The target was the DUF1579 domain-containing protein from Actinomycetes.

Target sequence: MSTTGRTAALRKLDVLIGRWDMEPVVEGRSIGVGWTTFEWADDGAFVRQTADAETPPEDPVWRANSPLPTLSIIGLDDSDDAFTVLYADARDVFRVYKMTLADNVWRQWRAAPSFHQRFTGTISADGTTITAMWEFSEDGESWRKDFDLLFRRTA

Starting antibody Fv, numbered sequentially along each chain: VH: QVQLVESGPALVKPTQTLTLTCSFSGFSLSDRKVLVSWIRQPPGKALEWLALIDSDDLKVYSSSLKTRLTISKDTSKSQVVLTMTNMDPVDTATYYCARLKVRLEGYDAYIDLWGRGTLVTVSS VL: QPVLTQPPSASGTPGQRVTISCSGSSSLLETYGASWYQQVPGTAPKLLIYGDSKRASGVPDRFSGSKSATSASLAISGLQSEDEADYYCAADFSSLDRFTVFGGGTKLTVL

All structures and binding outcomes here were predicted from modelled interfaces, not measured.

In the model, glutamine in place of VH Leu104 (CDR-H3) and valine in place of VL Tyr32 (CDR-L1) appeared to leave binding about the same. Leu104 had rested against the target's Arg91 and Val93; glutamine kept Val93 and made backbone hydrogen bonds with Asn65 and Arg91. VL Val32 added one with the target's Arg144, but VL Arg98 lost its salt bridge to Asp59. Gains and losses may have cancelled, and the starting design remained the current lead.

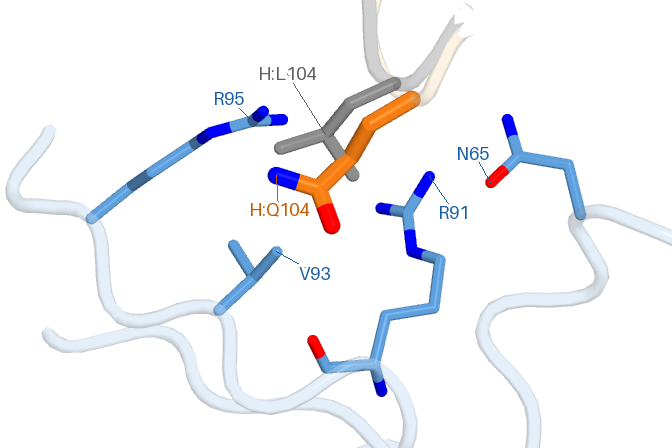
Glutamine in place of VH Leu104 near the target's Asn65, Arg91 and Val93, with the old side chain gray, the new one orange and target residues blue. Only one of the repeated predictions is pictured each time, with dashes for its possible hydrogen bonds; the text goes by what most predictions agree on, which may be fewer bonds.

The mutant with threonine in place of VL Ser94 and asparagine in place of VL Ser95, both in CDR-L3, was predicted to outbind the current lead, and replaced it. Position 94 still only grazed the target's Arg29 and Asp59, while position 95 gave up a backbone hydrogen bond with Arg29. The contacts did not explain the gain.

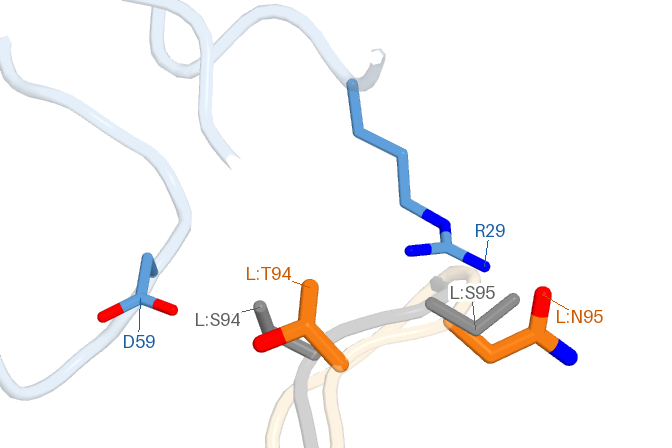
Threonine in place of VL Ser94 and asparagine in place of VL Ser95, near the target's Arg29 and Asp59.

With methionine in place of VH Tyr107 (CDR-H3) and phenylalanine in place of VL Arg98 (CDR-L3), the predicted verdict was weaker binding. Tyr107 had lain against the target's Trp62, Asn65 and Phe147; methionine exchanged Phe147 for Val61. Arg98 had paired with the target's Asp59 and touched Pro60 and Val61, whereas phenylalanine found no lasting partner. Losing either the ring or the charge could have been costly.

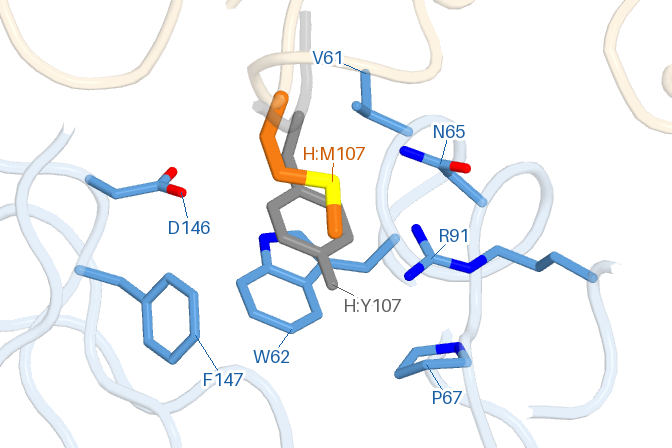
Methionine in place of VH Tyr107, near the target's Val61, Trp62, Asn65 and Phe147.

Modelling phenylalanine in place of VH Leu52 (CDR-H2) and leucine in place of VH Tyr107 suggested far poorer binding. The originals had met the target's Pro60 and Trp62, respectively. The mutant could not be placed reliably on the target, so its contacts offered no explanation.

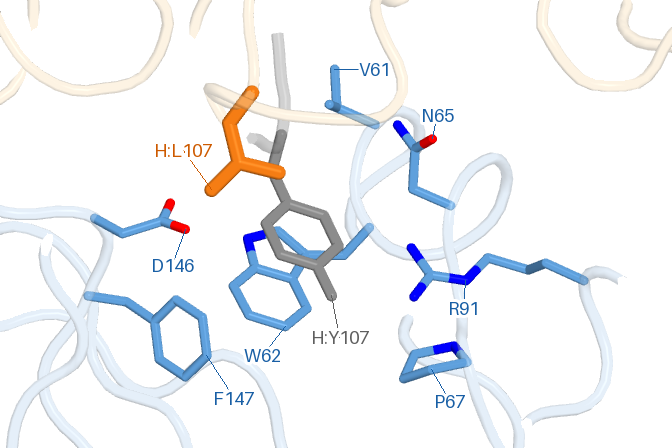
Leucine in place of VH Tyr107, with the target's Trp62, Asn65 and Phe147.

With asparagine in place of VL Thr31 (CDR-L1) and glycine in place of VL Thr94, predicted affinity fell far below the current lead's. Asparagine preserved the hydrogen bond to the target's Glu27, and glycine made a backbone one with Arg29. However, VH Val60, VH Ala109 and VL Arg98 lost packing along the target's Asp59–Val61 stretch. Glycine's flexibility may have unsettled CDR-L3, though its effect was not isolated.

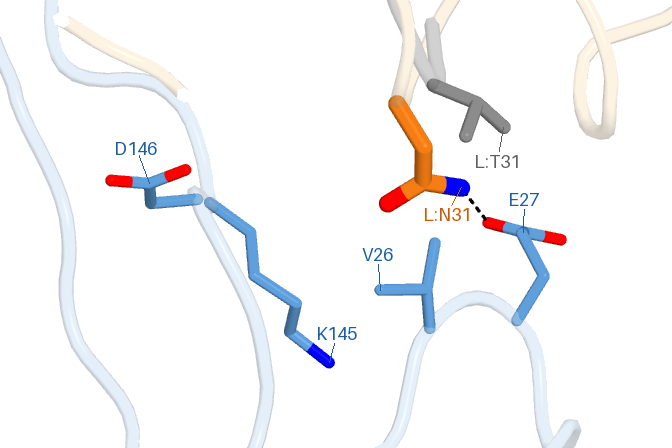
Asparagine in place of VL Thr31, near the target's Val26 and Glu27.

In the model, phenylalanine in place of both VH Leu35 (CDR-H1) and VH Leu52, with threonine in place of VL Ser27 (CDR-L1), left binding far worse. Both rings met the target's Pro60, and threonine drew closer to its Glu27. Yet VH Asp54 lost its salt bridge to the target's Arg63, and VH Val60 left Pro60. The larger side chains may have crowded the proline and displaced their neighbours.

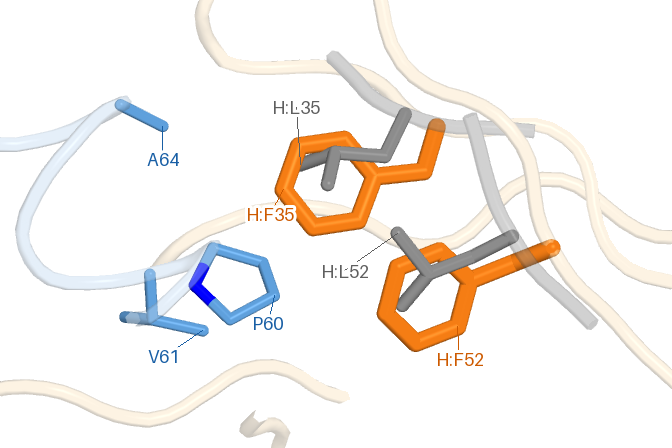
Phenylalanine in place of VH Leu35 and VH Leu52, near the target's Pro60, Val61 and Ala64.

The mutant with histidine in place of VH Leu52, tyrosine in place of VH Asp56 (CDR-H2) and alanine in place of VL Thr94 was predicted to underperform the current lead badly. No dependable complex emerged. Tyrosine removed a charge that had paired with the target's Arg63, and histidine again put a ring where leucine had met Pro60, but blame could not be assigned.

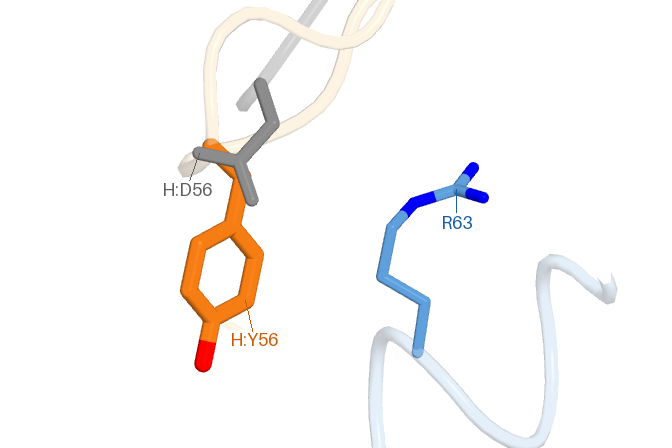
Tyrosine in place of VH Asp56, with the target's Arg63.

For threonine in place of VH Tyr107, lysine in place of VL Ser53 (CDR-L2) and arginine in place of VL Thr94, the computed verdict was much weaker binding. Lysine turned a hydrogen bond with the target's Glu138 into a salt bridge, and arginine reached Asp59 and Val61, while VL Arg98 lost Asp59. Threonine, probably too short, abandoned the target's Trp62, Asn65 and Phe147.

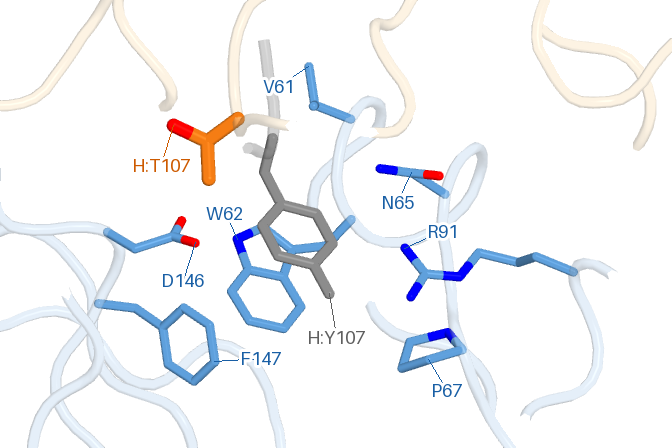
Threonine in place of VH Tyr107, with the target's Val61, Trp62, Asp146 and Phe147.

Modelling aspartate in place of VH Glu105, arginine in place of VH Tyr107 and serine in place of VH Asp108, all in CDR-H3, suggested far poorer binding. Contacts at 105 and 108 changed little. Arginine still reached the target's Trp62 and Phe147 but brought positive charge near its Arg91. Repulsion might explain why VH Leu104 also lost the target's Arg91 and Val93.

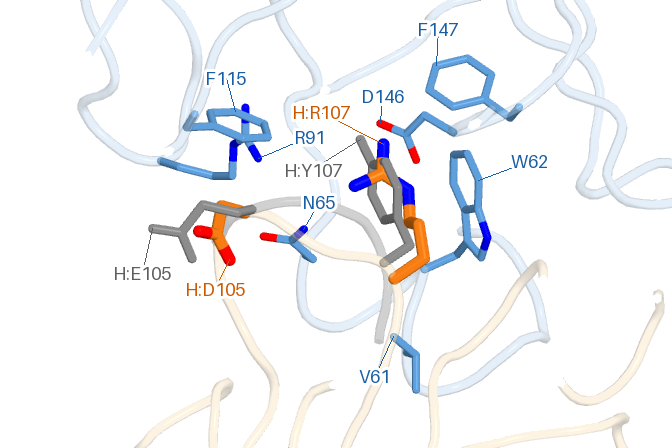
Arginine in place of VH Tyr107 and aspartate in place of VH Glu105, near the target's Trp62, Arg91, Phe115 and Phe147.

With arginine in place of VH Lys33 (CDR-H1), tyrosine in place of VH Leu58 (CDR-H2) and phenylalanine in place of VH Tyr107, predicted affinity improved, and this mutant became the current lead. Arginine settled against the target's Ala64 and Asn65, which lysine had only brushed. Tyr58 kept the target's Pro60 and Arg63 and added a hydrogen bond to the Glu58 backbone. Phe107 covered the target's Val61, Trp62 and Asn65, suggesting the hydroxyl was dispensable. VH Asp56 lost its salt bridge to Arg63, and no single mutation could be credited.

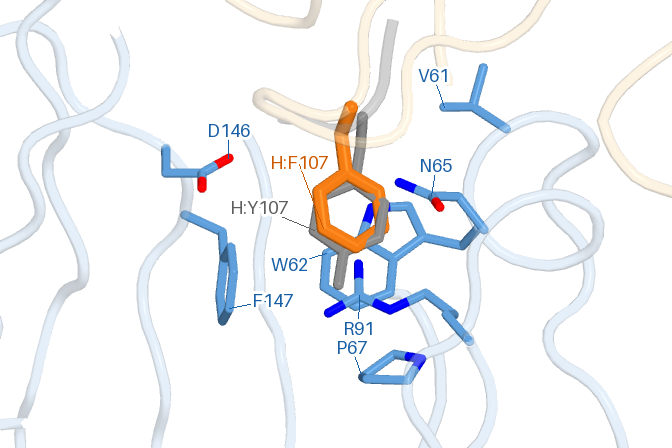
Phenylalanine in place of VH Tyr107, near the target's Val61, Trp62, Asn65 and Phe147.

In the model, glutamate in place of VH Asp31 (CDR-H1) and valine in place of VH Gly106 (CDR-H3) appeared to improve binding, and both were carried forward. Neither acid at 31 held the target. Valine, however, nestled against the target's Phe115, Phe136 and Asp146, which glycine had only skimmed, plausibly filling a partly hydrophobic gap. VH Phe107 also gained the target's Phe147, and VH Arg32 formed a salt bridge with Asp92, so credit remained uncertain.

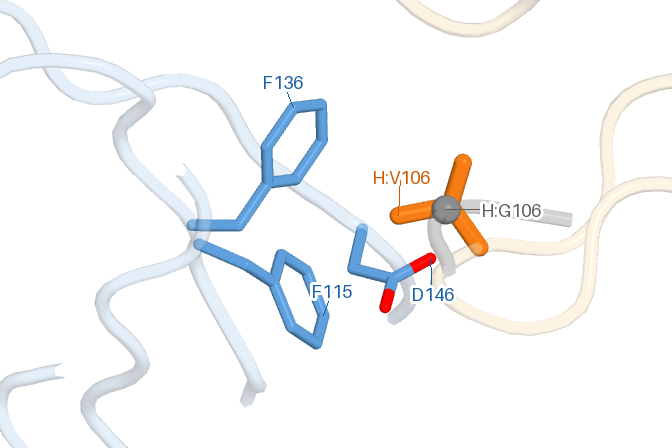
Valine in place of VH Gly106, near the target's Phe115, Phe136 and Asp146.

The mutant with isoleucine in place of VH Phe107 and lysine in place of VL Asp52 (CDR-L2) was predicted to underperform the current lead. Isoleucine kept the target's Val61, Trp62 and Phe147 but lost Asn65. The charge reversal broke a salt bridge with the target's Arg144, and VL Lys54 lost its own with Glu138. Either mutation could have contributed.

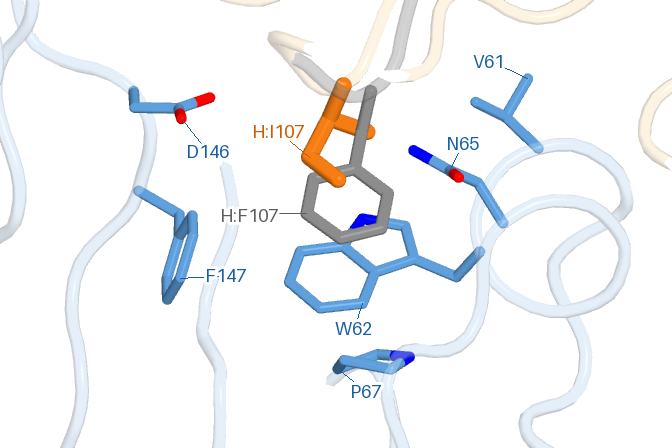
Isoleucine in place of VH Phe107, near the target's Val61, Trp62, Asn65 and Phe147.

For leucine in place of VH Phe107 and valine in place of VL Phe93 (CDR-L3), the predicted verdict was weaker binding. Leucine retained the target's Trp62 and Phe147 but lost Val61 and Asn65. Position 93 made no lasting target contact either way, which pointed toward the missing ring at 107, although an indirect VL effect remained possible.

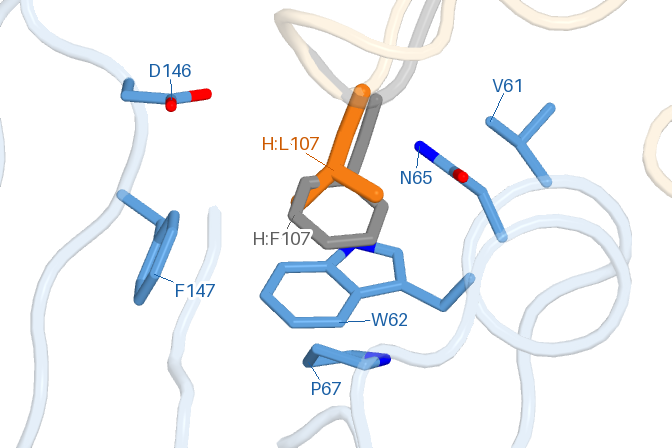
Leucine in place of VH Phe107, near the target's Val61, Trp62, Asn65 and Phe147.

Modelling isoleucine in place of VL Asp52 and valine in place of VL Phe99 (CDR-L3) suggested essentially unchanged binding, and neither was kept. Isoleucine touched the target's Arg144 without the salt bridge, and valine lost Pro60 and Val61. VL Tyr32 gained packing with the target's Phe136 and hydrogen bonds to Asp146, perhaps compensating.

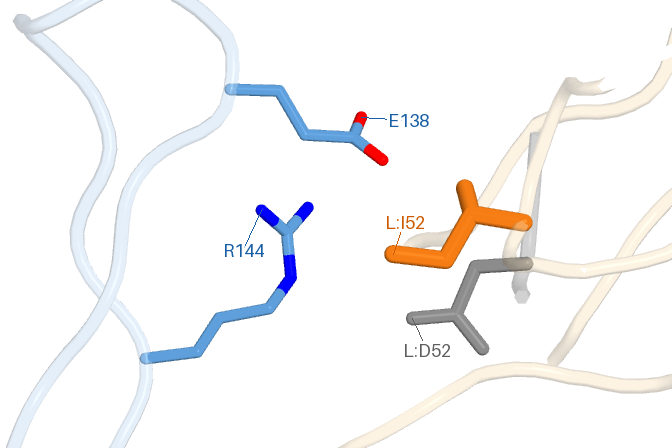
Isoleucine in place of VL Asp52, near the target's Glu138 and Arg144.

The best design combined VH Glu31, Arg33, Tyr58, Val106 and Phe107 with VL Thr94 and Asn95. It had a confidently modelled interface and was predicted to bind far better than the starting design.

Final sequence: VH: QVQLVESGPALVKPTQTLTLTCSFSGFSLSERRVLVSWIRQPPGKALEWLALIDSDDYKVYSSSLKTRLTISKDTSKSQVVLTMTNMDPVDTATYYCARLKVRLEVFDAYIDLWGRGTLVTVSS VL: QPVLTQPPSASGTPGQRVTISCSGSSSLLETYGASWYQQVPGTAPKLLIYGDSKRASGVPDRFSGSKSATSASLAISGLQSEDEADYYCAADFTNLDRFTVFGGGTKLTVL

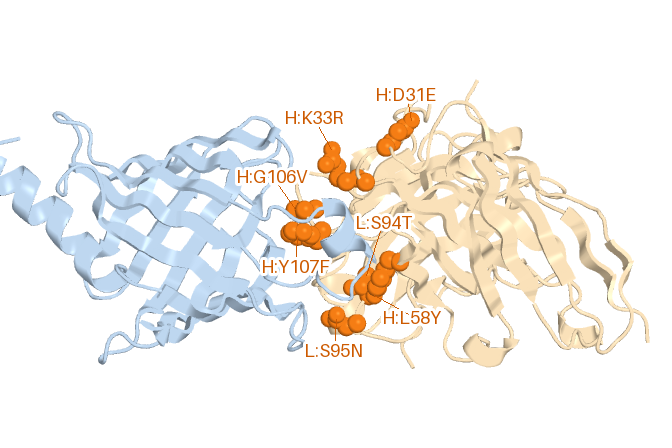
The final complex, with the target pale blue, the binder pale orange and side chains differing from the start as orange spheres.

Overall, the predictions favored an interface centred on CDR-H3: an aromatic ring at VH 107 against the target's Val61, Trp62, Asn65 and Phe147, and a compact hydrophobic side chain at VH 106 against Phe115 and Phe136. Around the target's Pro60, they favored leucine at VH 52, valine at VH 60 and tyrosine at VH 58. Complementary charges bordered this core, with VH Arg32 meeting the target's Asp92 and VH Asp54 its Arg63; the salt bridges from VL Asp52 and Lys54 seemed replaceable. The predictions argued against rings at VH 52, non-aromatic residues at VH 107 and positive charge at VL 52, though each was tested only alongside other mutations.